Mutating a nanobody against a bacterial carrier domain-containing protein

The target is a bacterial carrier domain-containing protein, possibly a single domain of it: MTSTEHEKTQRDEQARAAISELLARIAPGNDLDAIPPDADLRTELDLDSMDFLGFVVGLDDKVGVAVPEEDYPKLTTMRGAVEYVASHLPGPR

The starting nanobody, numbered sequentially rather than by an antibody scheme: QVQLVESVGGLVQPGDSLRLSCAASGPNLRILAMAWFRQVPGKEREFVSHILADFWEKYADSVEGRFTISRDSAKRTVYLQMNTLAPEDTAAYYCAARLFDLEGKRPLRENYSWGQGTLVTVSS

This is the structural model for those sequences.
């Protein structure tokens, strides 16, 4: 694994952990690992609009990723959310 | 303090249309998410519609095709266009919204804001 691949893997792991922790709080009792990566989280977790917004706002609170509204469609799947968050994580100081 | 101000409802006849609005007072903000609920006397409050940004609109089965939710270009007012009204649409209508800065990135408040409700009566 190259240094760049190692960093991407760590960012992906950090992103998935933050996303999973937030979604488990918002929609408890769901097996997030069983959700297909491209399935719509809103349907899979029975989210209403305030749940989804709580998820997006929570990303800023948890890992410092502030999502502008035009990017919300990118966060409707686990794959999209992980890719988005991993690519926007704050860099090292 | 920022307030959500709902339009005055009304008394209408079956088949009429009515447009409700919910507007945020105050400068330098936008509505990012809005939900409309209604409560028929003696019944539990029920979901009517929601809009999140410009990407997610949803309607209850009972109003789909008749009601339309929209947001103005300044993103400070959300509308509920209610067409083909029937007596069963008689209810108190409530809005709830999350208010953000002009870029839509940071909430102005931790809590959602609610309107006071407005009565819509469709006579029989």
């Amino acid at each position: 694994m190259t240094s760049t691949e190692h960093e991407k893997t760590q960012r992906d792991e950090q992103a998935r952990a933050a996303i999973s922790e937030l979604l488990a709080r918002i929609a408890p009792g769901n097996d997030l690992d069983a959700i297909p990566p491209d399935a719509d989280l809103r349907t899979e977790l029975d989210l209403d609009s305030m749940d989804f917004l709580g998820f997006v706002v929570g990303l800023d609170d948890k890992v410092g990723v502030a999502v502008p509204e035009e990017d919300y469609p990118k966060l409707t799947t686990m794959r999209g959310a992980v890719e988005y968050v991993a690519s926007h994580l704050p860099g090292p100081r | 303090q920022v307030q959500l101000v709902e339009s005055v409802g009304g008394l209408v006849q079956p088949g009429d249309s009515l447009r409700l609005s919910c507007a945020a007072s105050g400068p330098n903000l936008r509505i990012l998410a809005m939900a409309w609920f209604r409560q028929v006397p003696g019944k539990e409050r029920e979901f009517v519609s929601h809009i999140l940004a410009d990407f997610w609109e949803k309607y209850a089965d009972s109003v789909e095709g008749r009601f339309t939710i929209s947001r103005d270009s300044a993103k400070r007012t959300v509308y509920l266009q209610m067409n083909t009204l029937a007596p069963e649409d008689t209810a108190a209508y409530y809005c709830a919204a999350r208010l953000f800065d002009l870029e839509g990135k940071r909430p102005l408040r931790e809590n959602y804001s609610w309107g006071q409700g407005t009565l819509v009566t469709v006579s029989s």

All structures and binding outcomes here are computed predictions, with nothing measured in the laboratory.

1. Q: What does F55Y/F100L mean for binding? A: Predicted binding is greatly reduced relative to the parent sequence, the best design so far. In the parent, CDR2's Phe55 rests on the target's Phe52, Tyr72, Pro73 and Thr76, while CDR3's Phe100 covers target Leu53 and Val57. The variant cannot be placed reliably. Either an added hydroxyl at 55 or a smaller side chain at 100 might spoil this largely hydrophobic packing.

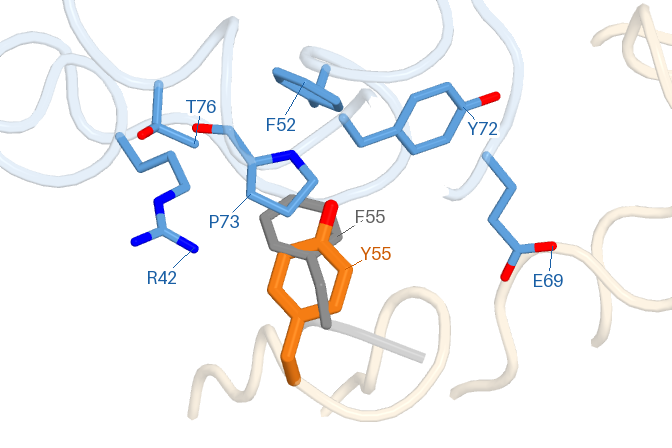
F55Y near target Phe52, Tyr72, Pro73 and Thr76, with the old side chain gray, the new one orange and target residues blue. In every panel, a dashed line is a polar contact in that particular model; only those that persist from model to model count as bonds in the text.

2. Q: A basic question, but what does D54P do to affinity? A: It lowers predicted affinity. The binder's Asp54 sits near target Glu69, so removing a like charge looks attractive, yet no dependable pose emerges. Proline restricts the backbone and lacks an amide hydrogen, which may not suit this CDR2 position.

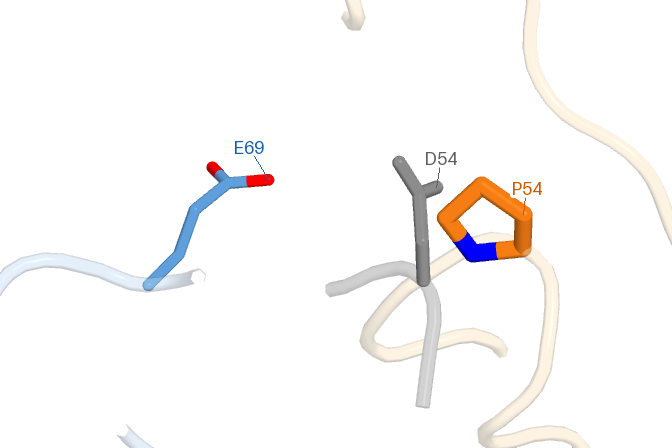
D54P beside target Glu69, overlaid on the parent's pose.

3. Q: Would you expect H50Q/W56V to help engage the target? A: No, it should hinder engagement severely. The binder's His50 hydrogen-bonds to target Ser49, and its Trp56 spreads across target Arg42, Leu47, Asp48, Ser49 and Phe52. Valine probably cannot span that surface, but the variant's placement is uncertain and glutamine may share the blame.

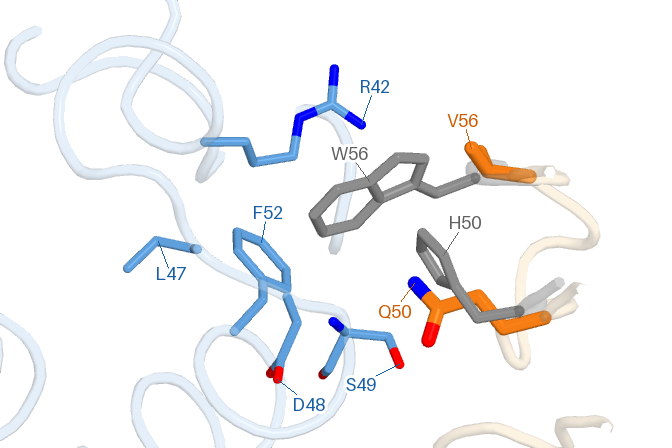
H50Q/W56V near target Arg42, Leu47, Asp48, Ser49 and Phe52, overlaid on the parent's pose.

4. Q: Should I worry about L32M/K105Y? A: Yes, binding is predicted to worsen. The binder's Leu32 lies against target Glu69 and Tyr72, and its Lys105 against target Pro68. One mutation adds flexibility and the other trades a charge for a ring. Without a trustworthy pose, the cause stays open.

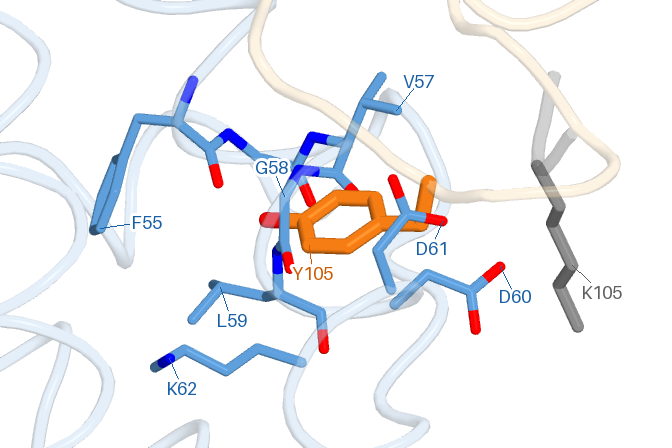
K105Y near target residues Phe55 through Lys62, overlaid on the parent's pose.

5. Q: How would you summarise H50L/L52I/R106K? A: Much weaker predicted binding, with no reliable pose. Leucine cannot reproduce the binder's His50 hydrogen bond to target Ser49. Isoleucine reshapes the binder's Leu52, which nestles against target Phe52, Leu53 and Tyr72. The binder's Arg106 only grazes target Asp60, so the two CDR2 mutations are likelier culprits.

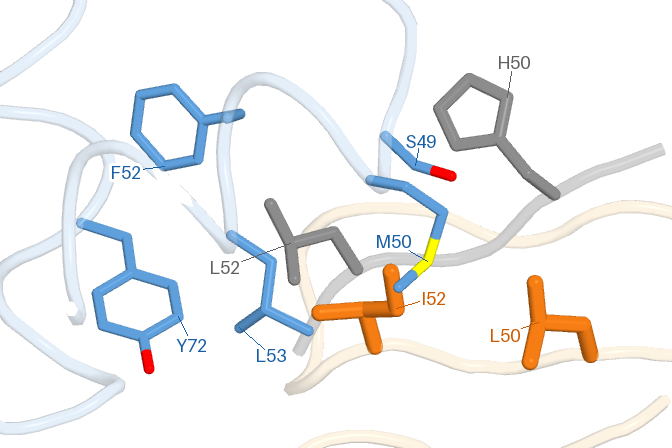
H50L and L52I among target Ser49, Met50, Phe52, Leu53 and Tyr72.

6. Q: What does W56F do to affinity? A: It reduces modelled affinity and leaves the pose uncertain. Keeping an aromatic ring at binder position 56 is not enough. Phenylalanine may lack the reach or shape that lets tryptophan touch target Arg42, Phe52 and the Leu47 to Ser49 stretch.

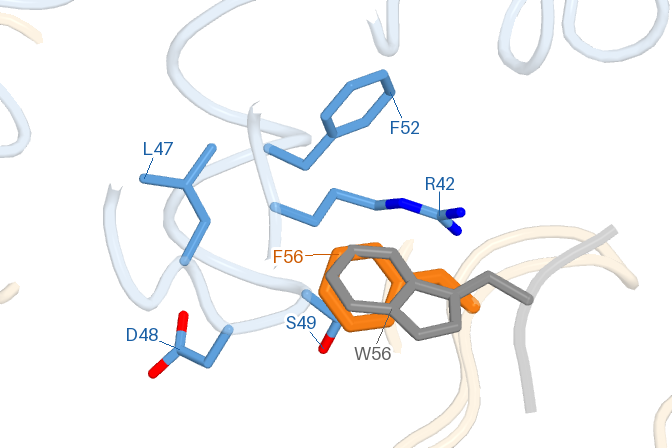
W56F beside target Arg42, Leu47, Asp48, Ser49 and Phe52.

7. Q: Would L52V help the binder engage? A: No, it is expected to hinder engagement badly, and no convincing complex forms in the prediction. Valine is hydrophobic but shorter than leucine and branched nearer the backbone. It probably fails to fill the space among target Phe52, Leu53 and Tyr72.

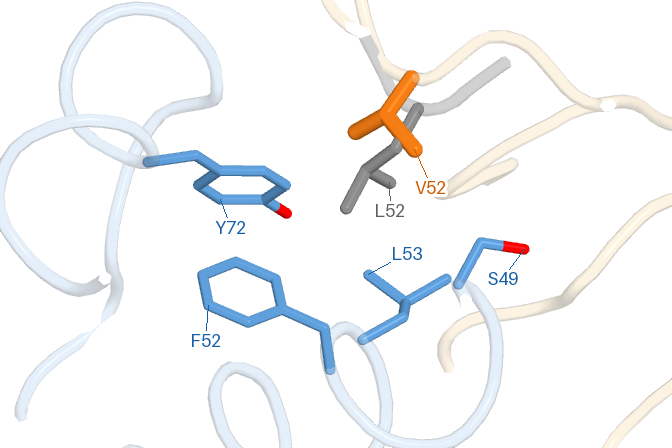
L52V near target Phe52, Leu53 and Tyr72, overlaid on the parent's pose.

8. Q: Could A53R/F55A/R98G wreck binding? A: Yes, predicted binding falls sharply, without a credible pose. The binder loses the Phe55 ring and the Arg98 side chain that leans on target Leu53, while a bulky arginine replaces its Ala53 beside target Glu69. Any charge attraction apparently fails to compensate, though the three effects cannot be separated.

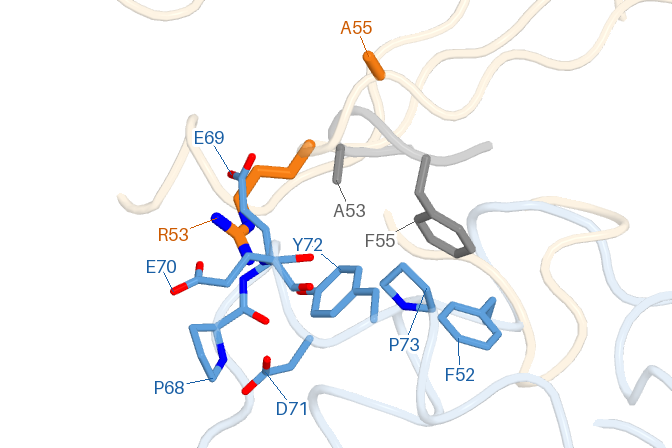
A53R and F55A near target Phe52, Glu69, Tyr72 and Pro73, overlaid on the parent's pose.

9. Q: What is the consequence of L52Q? A: A large drop in predicted binding, with the placement unresolved. Glutamine offers a polar amide to the hydrophobic surface of target Phe52, Leu53 and Tyr72. Together with the valine result, this suggests that binder position 52 needs both leucine's shape and its nonpolar character.

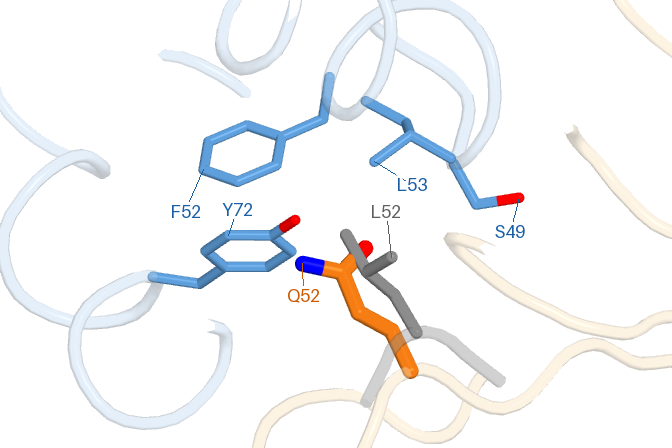
L52Q near target Phe52, Leu53 and Tyr72, overlaid on the parent's pose.

10. Q: May I ask what Y112F does to affinity? A: It raises predicted affinity, and the variant becomes the parent sequence. This CDR3 ring touches target Met50 both before and after. Only the hydroxyl is removed, so a wholly nonpolar ring seems to suit the methionine better.

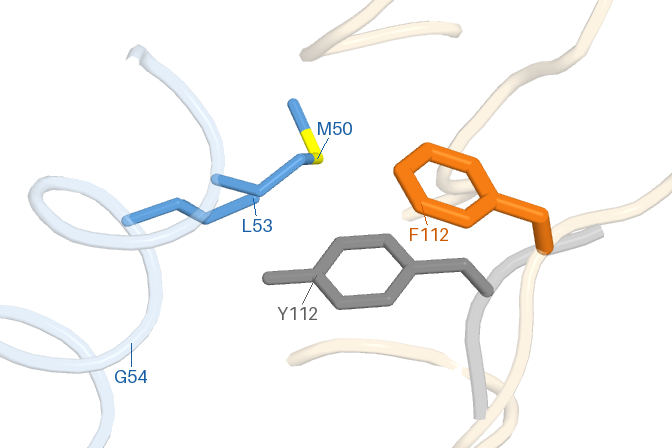
Y112F beside target Met50, Leu53 and Gly54.

11. Q: Would you expect A33S/A53G/K58D to help? A: Yes, it should help, and all three mutations carry forward. The binder's Lys58 had no steady contact, whereas Asp58 hydrogen-bonds to the side chain and backbone of target Ser49, despite the like charge of target Asp48 nearby. The binder's Ser33 and Gly53 only brush target Leu53 and Glu69, respectively. The pose shifts, bringing the binder's Phe37, Phe47 and His50 onto target Met50, while its Arg30, Leu32 and Lys75 let go of target Glu69. The new hydrogen bonds plausibly contribute, but this step does not isolate them.

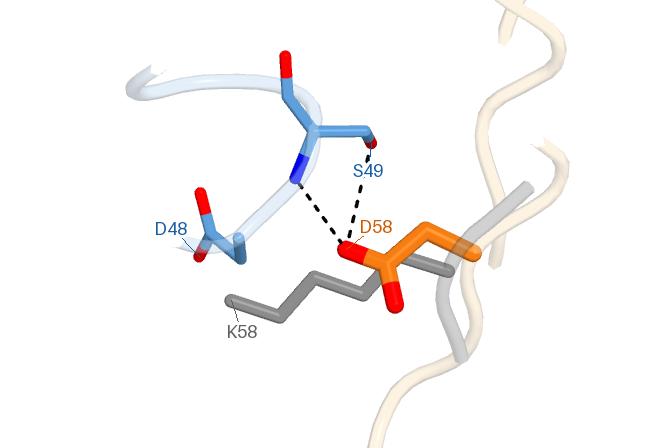
K58D beside target Asp48 and Ser49, with the old binder overlaid on the new pose.

12. Q: Is F112Y a reason to worry? A: Yes, binding is predicted to worsen greatly. With the hydroxyl restored, the binder's ring scarcely reaches target Met50, and its Phe37 and Phe47 lose that contact too. This supports the idea that Met50 prefers nonpolar surroundings.

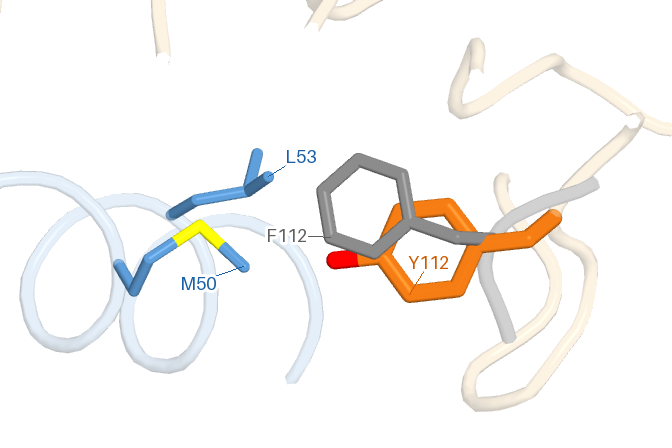
F112Y beside target Met50 and Leu53.

13. Q: In brief, how does F55Q fare? A: Predicted binding is far weaker. The binder's Phe55 touches target Arg42, Phe52, Tyr72, Pro73 and Thr76, but Gln55 holds none steadily. The pose moves, and packing against target Asp48 passes from the binder's Trp56 to its Asp58. The nonpolar ring appears to be an anchor that an amide cannot replace.

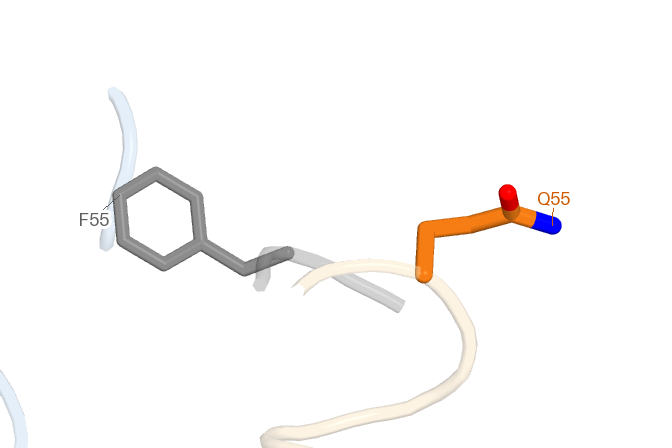
F55Q, with the old binder overlaid on the new pose and no target residue close enough to draw.

14. Q: What does A35Y/W56T do to affinity? A: It cuts predicted affinity heavily and yields no reliable pose. Tyrosine may crowd the spot where the binder's Ala35 just meets target Met50. Threonine, like valine, is probably too short to replace the binder's Trp56 against target Arg42 and Phe52. Either could be responsible.

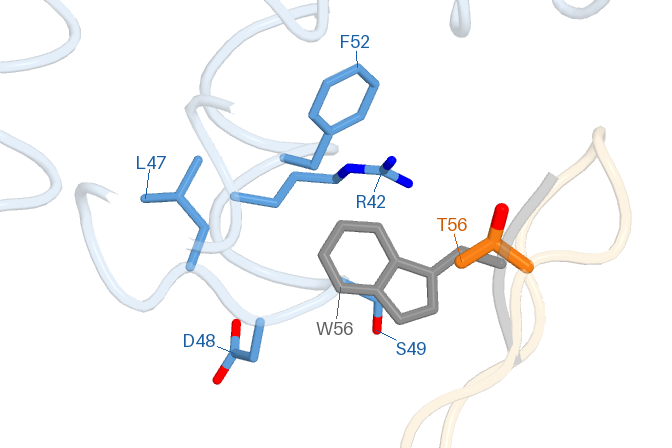
W56T near target Arg42, Leu47, Asp48, Ser49 and Phe52, overlaid on the parent's pose.

15. Q: Should D54R/R98V/R106I aid engagement? A: No, predicted engagement is about the same, so the parent sequence stays. At binder position 54, arginine removes the like charge near target Glu69 but also loses a backbone hydrogen bond to it. The binder's Val98 keeps target Leu53 and drops Val57. Its Ile106 only skims target Arg25 and Gly54, giving up Arg106's salt bridge to target Asp60 and contacts with Gly64 and Ala66. These losses may be unimportant, or offset by the charge relief.

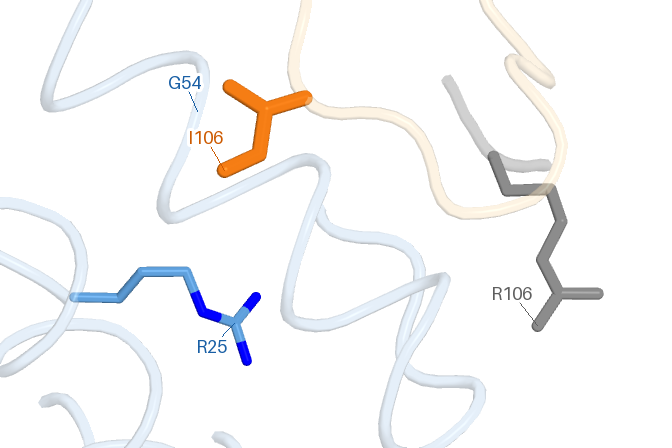
R106I near target Arg25 and Gly54, with the old binder overlaid on the new pose.

16. Q: Might N28T/W56M damage binding? A: No, it is predicted to enhance it, giving a new parent sequence. Binder position 28 makes no steady contact either way. The binder's Met56 keeps tryptophan's contacts with target Arg42, Asp48, Ser49 and Phe52, losing only Leu47. Elsewhere, its Arg30 regains a salt bridge to target Glu69, its Asp58 settles against target Asp48, and its Phe37 leaves target Met50. A long, flexible chain may fit where phenylalanine's rigid ring does not, although the parent differs and N28T may contribute.

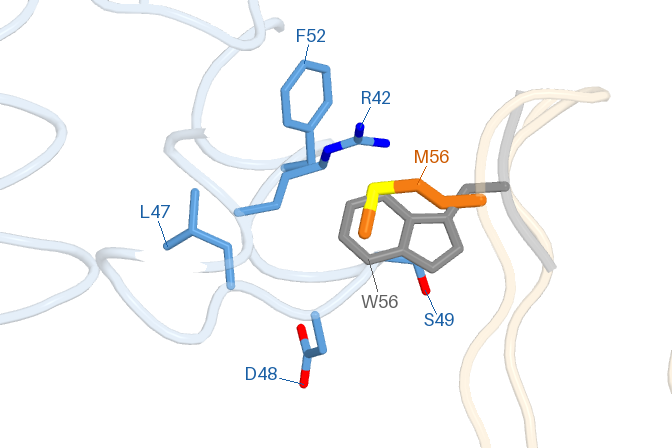
W56M beside target Arg42, Leu47, Asp48, Ser49 and Phe52.

17. Q: What is the upshot of A35G/G53R? A: Greatly reduced predicted binding, with no dependable pose. The binder's Ala35 and Gly53 make only glancing contact with target Met50 and Glu69, respectively. Glycine may loosen the fold at 35, and arginine may not fit at 53. Both variants with Arg53 fare badly, but neither tests it alone.

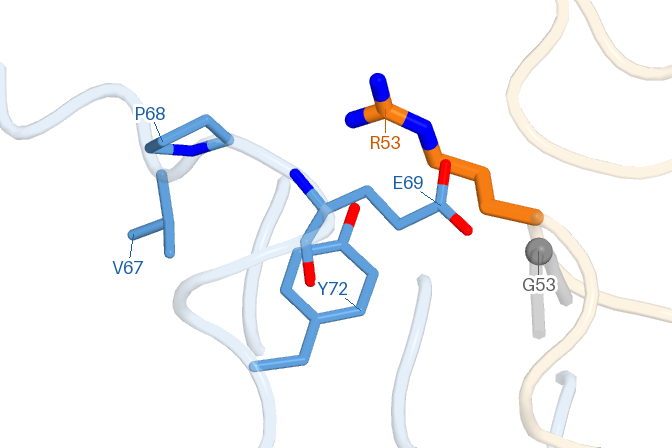
G53R near target Val67, Pro68, Glu69 and Tyr72, overlaid on the parent's pose.

18. Q: What does I31V/G104E do to affinity? A: It raises predicted affinity, and both mutations are kept. Neither binder position touches the target steadily, before or after. The binder's Arg30 loses its salt bridge to target Glu69, and its Pro107 leaves target Val57. The contacts do not explain the gain.

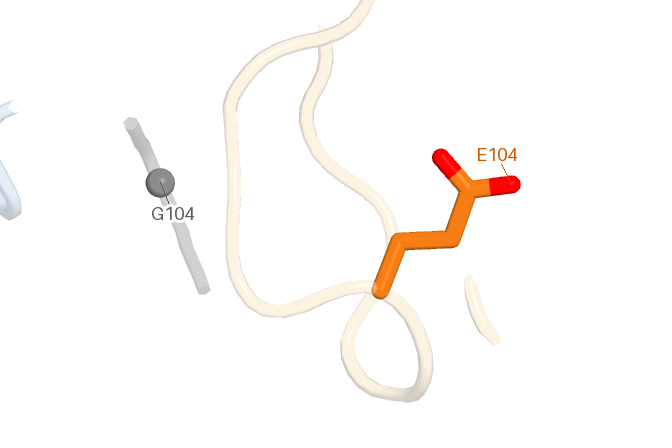
G104E, with the old binder overlaid on the new pose and no target residue close enough to draw.

The best design overall comes from step 18 and carries N28T/I31V/A33S/A53G/W56M/K58D/G104E/Y112F. Its modelled interface is confident, and its predicted binding is far better than the starting nanobody's: QVQLVESVGGLVQPGDSLRLSCAASGPTLRVLSMAWFRQVPGKEREFVSHILGDFMEDYADSVEGRFTISRDSAKRTVYLQMNTLAPEDTAAYYCAARLFDLEEKRPLRENFSWGQGTLVTVSS

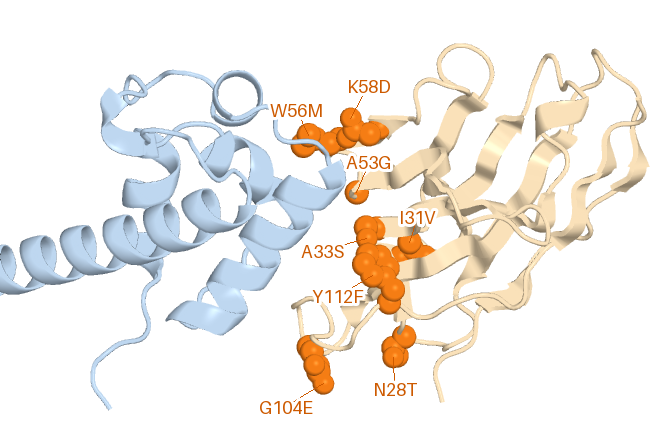
The final complex, with the target pale blue, the binder pale orange and side chains that differ from the start as orange spheres.

What does this target want from a binder? The predictions favor close nonpolar packing on the target's Met50, Phe52, Leu53 and Tyr72. The clearest preferences in the binder are leucine at 52, phenylalanine at 55 and phenylalanine rather than tyrosine at 112. Position 56 seems to need a long side chain, methionine or tryptophan, reaching target Arg42 and Phe52. The binder's His50 and Asp58 supply hydrogen bonds to target Ser49, though neither is tested alone.

Charge pairing looks more negotiable. In the final model, the binder's Arg71 and Lys75 pair with target Glu69 and its Arg106 with target Asp60, yet some salt bridges disappear with no predicted penalty.

The predictions argue against shortening binder position 52, polar amides at 52 or 55, proline at 54, phenylalanine at 56 and a hydroxyl at 112. More tentatively, since the evidence comes from combined mutations, they favor keeping alanine at 35, staying small at 53 and avoiding short side chains at 56.